Q: What is this design, and how does it sit on its target?

Target, a Mce-associated membrane protein from Mumia: MTLIAWLLAVLGILQTADAAPWPERLAELDAARGRAFVQADASLLDRVYVAGSTERRADARLLRRYRDRDLELDQVRLEVRSVVVERRGDRTTVLRVVDRLAPVRVRSPGGRWTTLPADAPTERRVALRRTARGWRIAAIERLAG

Starting minibinder: MTYLERRRERIMANIENPDAVLWTEEDRAEYDSLFDAAEEAVRRGDDAEARRLAAELSPGGFLPAPVLFNLIKFMVAAE

Here is the predicted structure of the unmutated complex.
């Protein structure tokens, strides 16, 4: 076993740990999405999604529904358990993510915070695109497994 | 073709083509109709139907179906 062969084996292990900081990039996008829900501000979704995405539009409609009733959300945060790169290209990346939404809190104006039931962890496929302003979520698919 | 079927097709298209048209006026109208139906199911006490509709509204969404159902219940109670 030559030194070069050993170095290539070590580099292979490092490549399976993924040289791109996808868990950190995903965490930044998820945090921006959580802020949009807490602030009830659909313009913050432009930091999260590609322009025109179905997910952006659906999130914006949901935000409007509770904002129009003056409801407030708090603690809108995804707890990520695993991130695996399924596919990577120059302009596209597909991640398999296991995550759980932390318990969300909600209130009426002047009311007490109510904690909504927590969800179980789920697996999602998250497709990302590289844009002029950075990486953005293009699509999210819940996986049945 | 229903909202959920169109959304699934667009998810698949977006994996391959980031410039695809993703959300139409028909998509918006169907989303709103499903949401209105979920609120009405809650008002009449039909929690089973409301849970089913929440699942249709949130197939890959940020708020999973059980959380969305409970948010809709809160929204109806607050109106």

A: The binder's helix 1 lies against a target sheet, acidic residues on helix 2 face target Arg61, Arg65 and Arg69, and helix 4 and the preceding loop cover a largely hydrophobic surface. All structures and outcomes here are computed predictions, with no lab measurement behind them.

Q: In the binder's first loop, Val21 has no steady contact, while Leu22 touches target Gly52, Ser53 and Thr54. Is Val21Asn with Leu22Thr an upgrade?

A: Yes, a predicted upgrade, and it becomes the baseline. Thr22 makes little contact, but Asn21 hydrogen-bonds to target Thr54, Glu55 and the Ala138 backbone, which probably outweighs the lost packing.

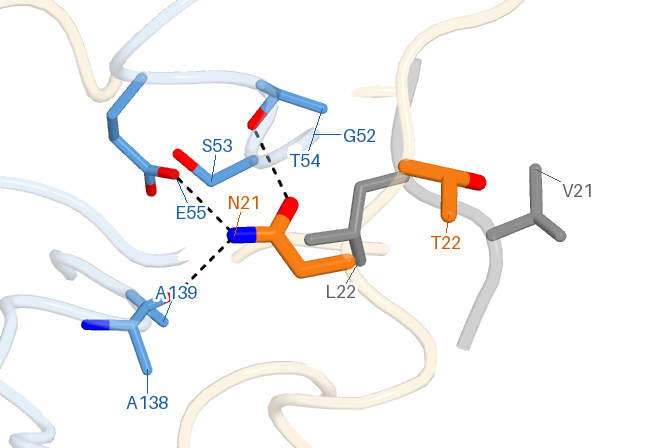
Val21Asn and Leu22Thr near target Thr54, Glu55 and Ala138, with old side chains overlaid in gray, new ones orange and target residues blue. These views use one predicted model apiece and draw its polar contacts as dashes; the text counts only contacts that most of the models share.

Q: I only have budget for improvements. Binder loop residue Pro18 touches target Ala138, Ala20 has no steady partner, and Pro66 in helix 4 grazes target Asp119. Do Pro18Gly, Ala20Pro and Pro66Val together qualify?

A: They qualify; predicted binding rises, making this the baseline. Gly18's backbone hydrogen-bonds to target Arg129, and Val66 packs against target Asp119. Moving the proline may help the loop settle.

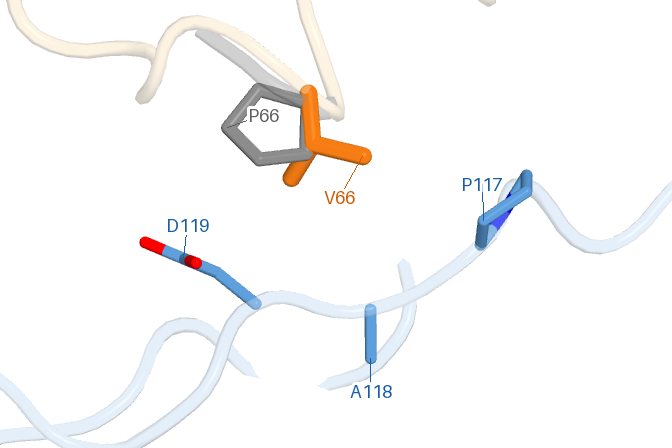
Pro66Val beside target Pro117, Ala118 and Asp119.

Q: In helix 1, Ile15 contacts target Arg87, Val94, Arg125 and Glu141. Binder Glu16 and helix 2's Asp36 pair with target Arg125 and Arg65, respectively. Will Ile15Arg, Glu16Gln and Asp36Asn bind worse?

A: Yes, worse in the prediction. Arg15 pairs with target Glu141 but sits near positive Arg125, and both amides give up salt bridges, plausibly weakening the charge match.

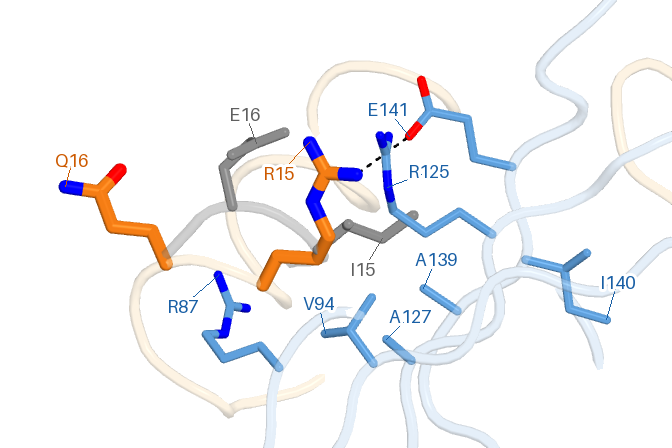
Ile15Arg and Glu16Gln near target Arg87, Arg125 and Glu141.

Q: Binder loop residue Phe62 nestles among target Arg33, Phe37, Val76, Leu78 and Leu101, and helix 4's Leu71 touches target Leu116. Up, down or flat after Phe62Trp and Leu71Val, plus Ile15Leu against the sheet?

A: Far down, as modelled. Trp62 shifts toward target Asp30 and Ile137, Val71 toward target Tyr66, and Leu15 toward target Ala127. Packing changes at every site, so the cause is unresolved.

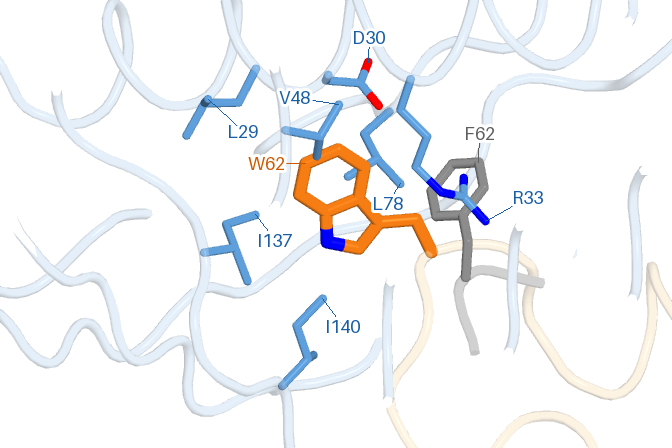
Phe62Trp among target Asp30, Arg33, Leu78 and Ile137.

Q: Helix 1's Tyr3 has no steady contact, and binder loop residue Gly61 skims target Ala58 and Asp59. Should Tyr3Arg with Gly61Ser keep, gain or lose binding?

A: It is expected to lose binding. Neither new residue adds a contact, and some helix 1 contacts disappear. The local contacts don't explain why.

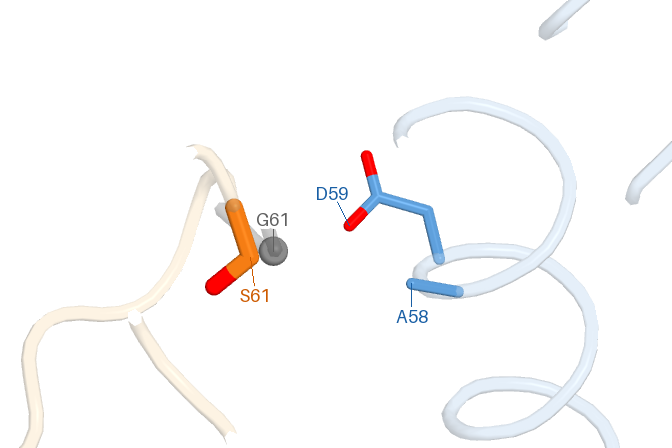
Gly61Ser beside target Ala58 and Asp59.

Q: Binder loop residue Gly60 grazes target Thr54 and Glu55. In helix 4, Val67 touches target Leu101 and Val104, and Met75 lies among target Arg65, Tyr66, Arg69 and Leu71. Are Gly60His, Val67Trp and Met75Ser an upgrade?

A: No, a predicted downgrade. His60 gains a backbone hydrogen bond to target Glu55, and Trp67 spreads widely. Ser75 hydrogen-bonds to target Arg69 but gives up most of methionine's packing, a possible cause.

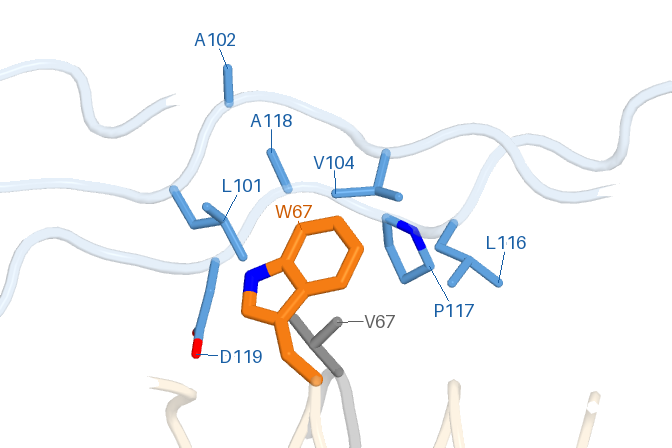
Val67Trp near target Leu101, Val104 and Leu116.

Q: Helix 1's Met12 rests on target Glu141, and Phe62 fills its pocket. Does Met12Lys with Phe62Ser earn a place in my budget?

A: It doesn't; computed binding is flat. Lys12 forms a salt bridge with target Glu141, while Ser62 makes just a backbone hydrogen bond to target Arg33. Either the bridge compensates or the ring matters less than its contacts suggest.

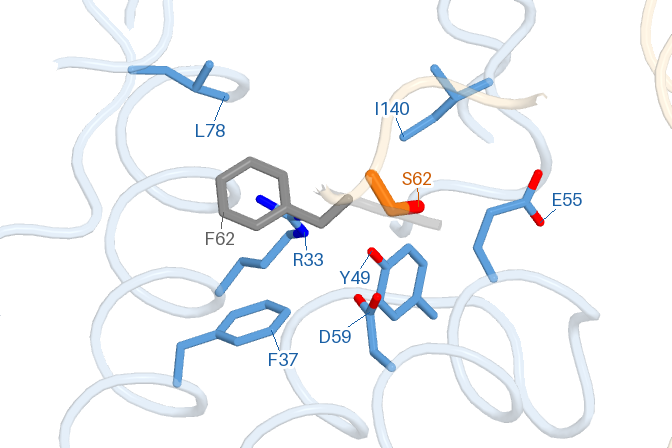
Phe62Ser near target Arg33, Phe37 and Leu78.

Q: Binder loop residue Asp19 brushes target Arg129, and Met75 sits against target Tyr66 and its neighbours. Will Asp19Leu with Met75Ile bind worse?

A: Yes, it is predicted to. Both keep the same partners, though helix 1 loses some packing. Branched isoleucine may fit less comfortably than flexible methionine.

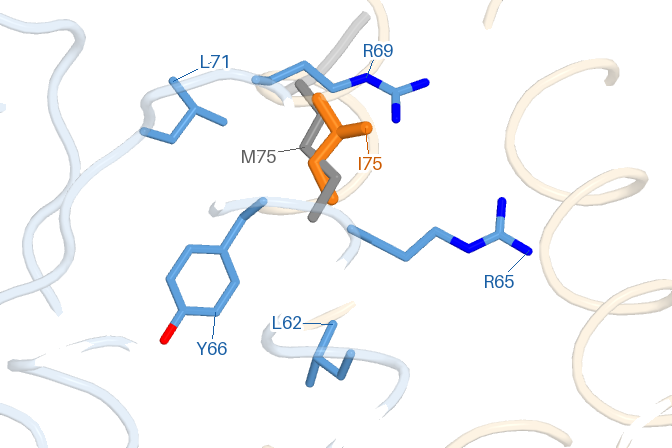
Met75Ile among target Arg65, Tyr66, Arg69 and Leu71.

Q: Binder loop residue Pro59 lacks a steady partner, and Val67 touches target Leu101 and Val104. Up, down or flat after Pro59Glu and Val67Ile?

A: Flat, by prediction. Glu59 hardly reaches target Arg142, and Ile67 keeps valine's partners, so the extra carbon apparently adds little.

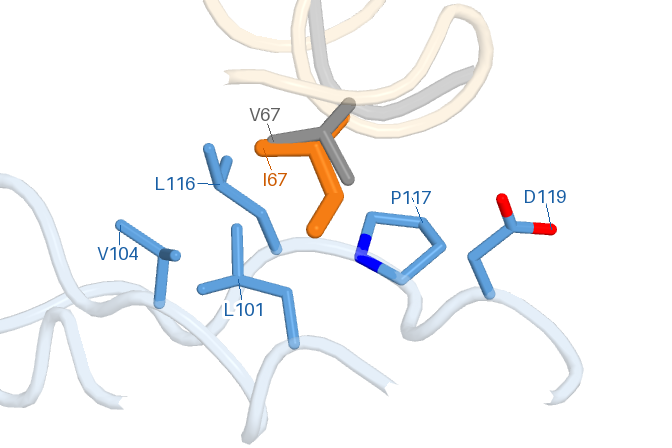
Val67Ile beside target Leu101 and Val104.

Q: Binder Glu16 pairs with target Arg125, helix 2's Tyr31 touches target Arg61, and helix 4's Leu68 meets target Leu62. Should Glu16Asp, Tyr31Gln and Leu68Ile keep, gain or lose binding?

A: A large loss is expected. Asp16 switches to target Arg87, Gln31 moves to target Ala58, and Ile68 nearly loses target Leu62. Looser hydrophobic packing may contribute.

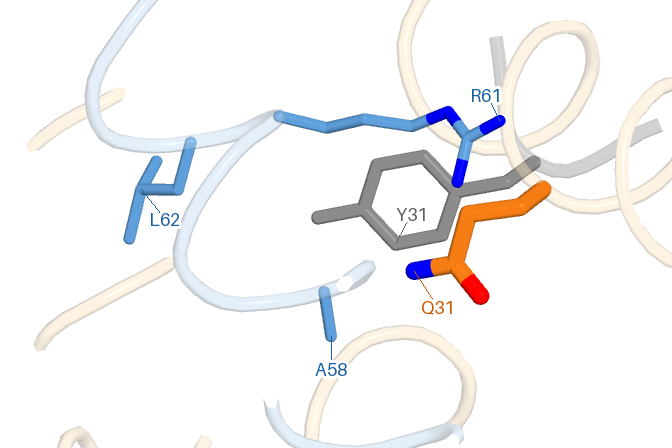
Tyr31Gln near target Ala58, Arg61 and Leu62.

Q: Binder Leu71 touches target Leu116, and Met75 lies along target Arg65 and Arg69. Is Leu71Val with Met75Arg an upgrade?

A: No, a modelled downgrade. Val71 moves to target Tyr66. Arg75 keeps methionine's packing partners but brings positive charge beside those arginines, and binder Glu39 loses its bridge to target Arg69. Repulsion is a plausible reason.

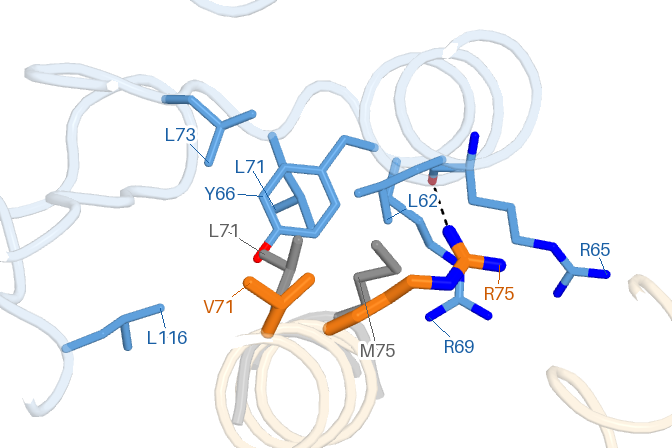
Met75Arg and Leu71Val near target Arg65, Tyr66 and Arg69.

Q: In helix 2, Phe35 covers target Leu62 and Arg65, while Arg43 sits near like-charged target Arg69. Does Phe35Met with Arg43Ile qualify for the budget?

A: It doesn't; predicted binding is about level. Met35 retains only target Arg65, and Ile43 has no steady contact. Less repulsion may offset less packing.

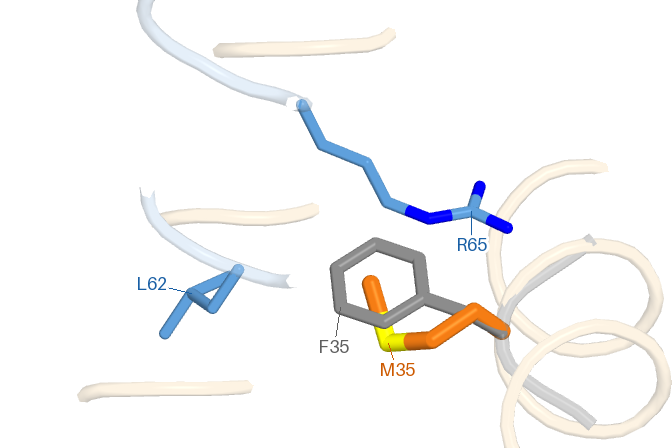
Phe35Met beside target Leu62 and Arg65.

Q: Back to binder Asp19, brushing target Arg129, and Phe62 in its pocket: will Asp19Glu with Phe62Asn bind worse?

A: Yes, worse as computed. Glu19 stays marginal, while Asn62 hydrogen-bonds to target Arg33 and Tyr49. Since serine was tolerated here, losing the ring may not be the explanation; binder Asn21 also loses hydrogen bonds.

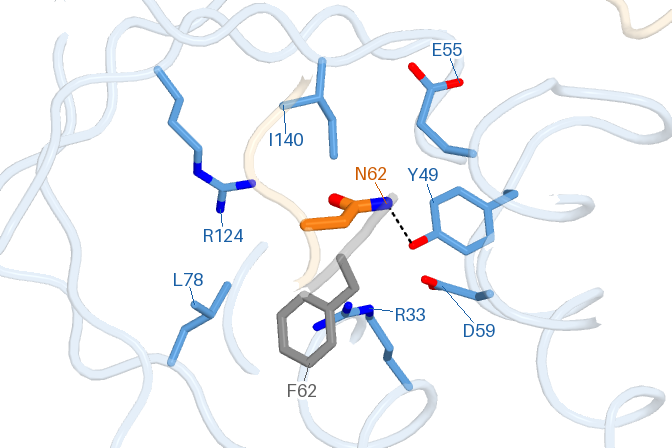
Phe62Asn near target Arg33, Tyr49 and Asp59.

Q: Binder Met12 touches target Glu141, helix 2's Arg28 lies against target Arg61, and Phe62 meets target Phe37 and its neighbours. Up, down or flat after Met12His, Arg28Trp and Phe62Trp?

A: Flat, in the prediction. His12 hydrogen-bonds to target Glu141, Trp28 lies along the target helix, and Trp62 retains target Phe37. Helix 1 sheds some contacts, perhaps cancelling any gain. Tryptophan at 62 can evidently be accommodated in some combinations.

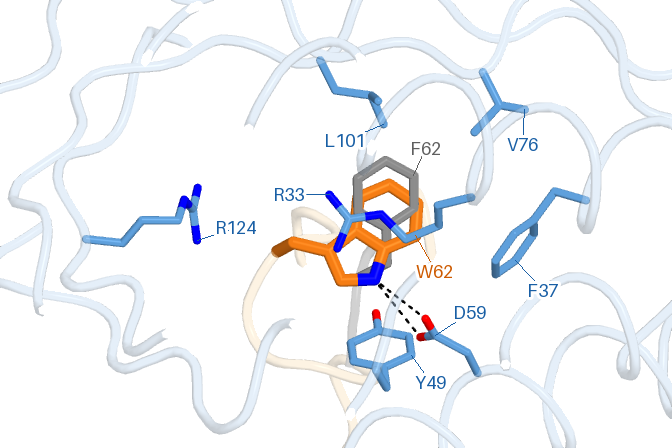
Phe62Trp among target Arg33, Phe37, Asp59 and Leu101.

Q: Helix 1's Arg7 touches target Thr54, and helix 4's Phe74 spans target Leu71, Val106, Arg107 and Thr114. Should Arg7Asn with Phe74Met keep, gain or lose binding?

A: A loss is expected. Asn7 has no steady contact, and Met74 holds only target Val106. A broad ring probably covers this patch better than a thin chain.

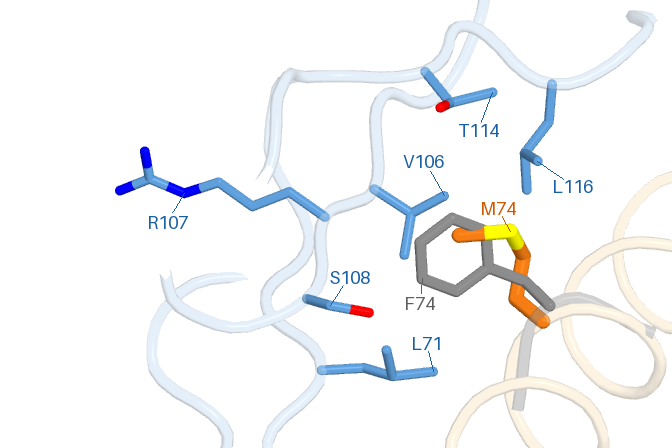
Phe74Met near target Leu71, Val106, Arg107 and Thr114.

Q: Binder Leu68 meets target Leu62, and the terminal Glu79 grazes target Arg69. Is Leu68Pro with Glu79Ser an upgrade?

A: No, a large predicted downgrade. Ser79 remains peripheral, while Pro68 leaves target Leu62 and only skims Tyr66. Proline lacks a backbone amide hydrogen, so it may also distort helix 4.

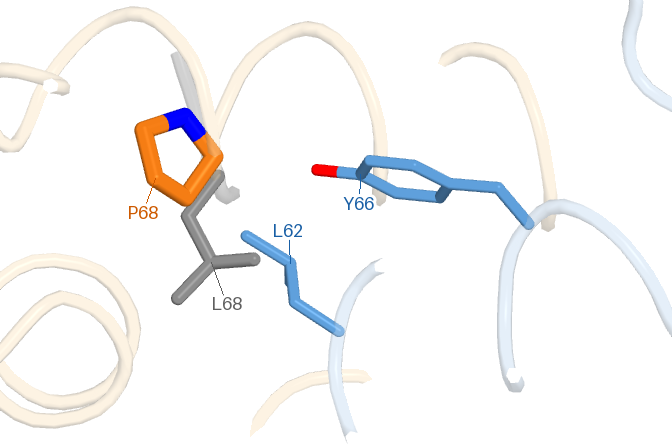
Leu68Pro beside target Leu62 and Tyr66.

Q: Binder Asn21 bonds to target Thr54, Glu55 and Ala138, Leu68 meets target Leu62, and helix 4's Ala78 brushes target Leu71 and Ser108. Do Asn21Tyr, Leu68Gln and Ala78Lys merit the budget?

A: They don't; predicted binding falls sharply. Tyr21 loses the hydrogen bonds, Gln68 stays against target Leu62 and bonds to Tyr66, and Lys78 hardly engages. The lost network and a polar group in a greasy site could both hurt.

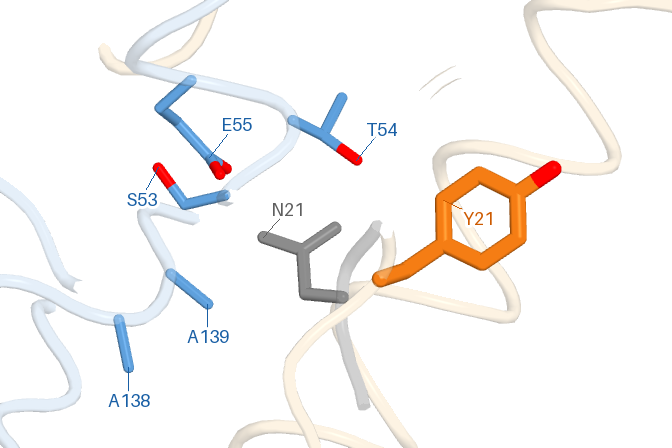
Asn21Tyr near target Thr54, Glu55 and Ala138.

Q: Binder Ile15 lies on the sheet, loop residue Pro64 on target Leu101 and Asp119, and Met75 beside target Tyr66. Will Ile15Trp, Pro64Lys and Met75Asp bind worse?

A: Yes, far worse as modelled. Trp15 keeps only target Arg125. Lys64 and Asp75 form salt bridges with target Asp99 and Arg69, respectively, but leave target Leu101 and Tyr66. The new charge pairs apparently cannot replace that packing.

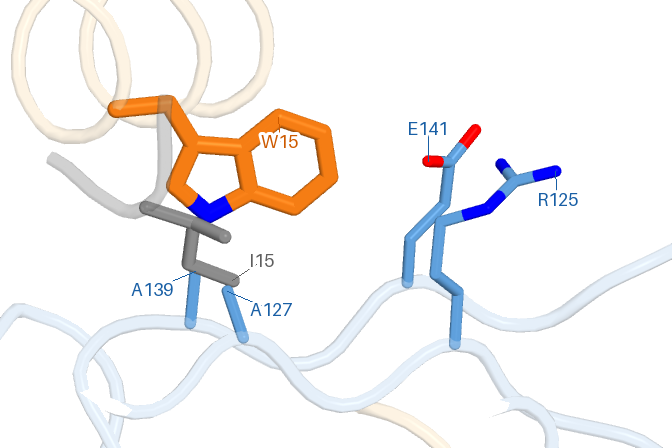
Ile15Trp near target Arg125, Ala127 and Glu141, with the old binder overlaid on the new pose.

Q: Which design comes out best overall?

A: The baseline carrying Pro18Gly, Ala20Pro, Val21Asn, Leu22Thr and Pro66Val. It is predicted to bind far better than the start, with a confidently modelled interface.

Final sequence: MTYLERRRERIMANIENGDPNTWTEEDRAEYDSLFDAAEEAVRRGDDAEARRLAAELSPGGFLPAVVLFNLIKFMVAAE

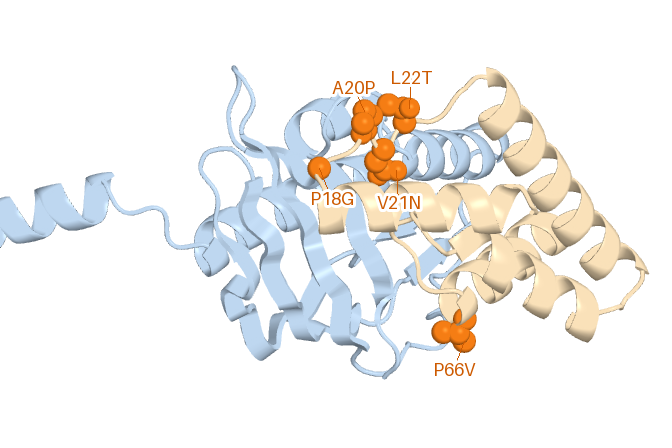
The final complex, with the target pale blue, the binder pale orange and changed side chains as orange spheres.

Q: What does this target want from a binder?

A: The predictions favor a compact hydrogen-bonding residue at binder position 21, where asparagine links target Thr54, Glu55 and Ala138, accompanied by Gly18, Pro20, Thr22 and Val66 on the binder. They also favor keeping acids opposite the target's arginines, at binder positions 16, 32, 36 and 39.

Hydrophobic packing appears to rest on binder Ile15, Leu68, Phe74 and Met75. Every variant altering one of them lost predicted binding, always heavily when Leu68 was involved, though grouped replacements leave individual blame uncertain. Binder Phe62 is more negotiable than its pocket suggests.

The predictions argue against proline or glutamine at binder position 68, charged, small or branched residues at 75, and a bulky ring at 21. Adding tryptophan for extra contact brought no predicted gain in any combination tried.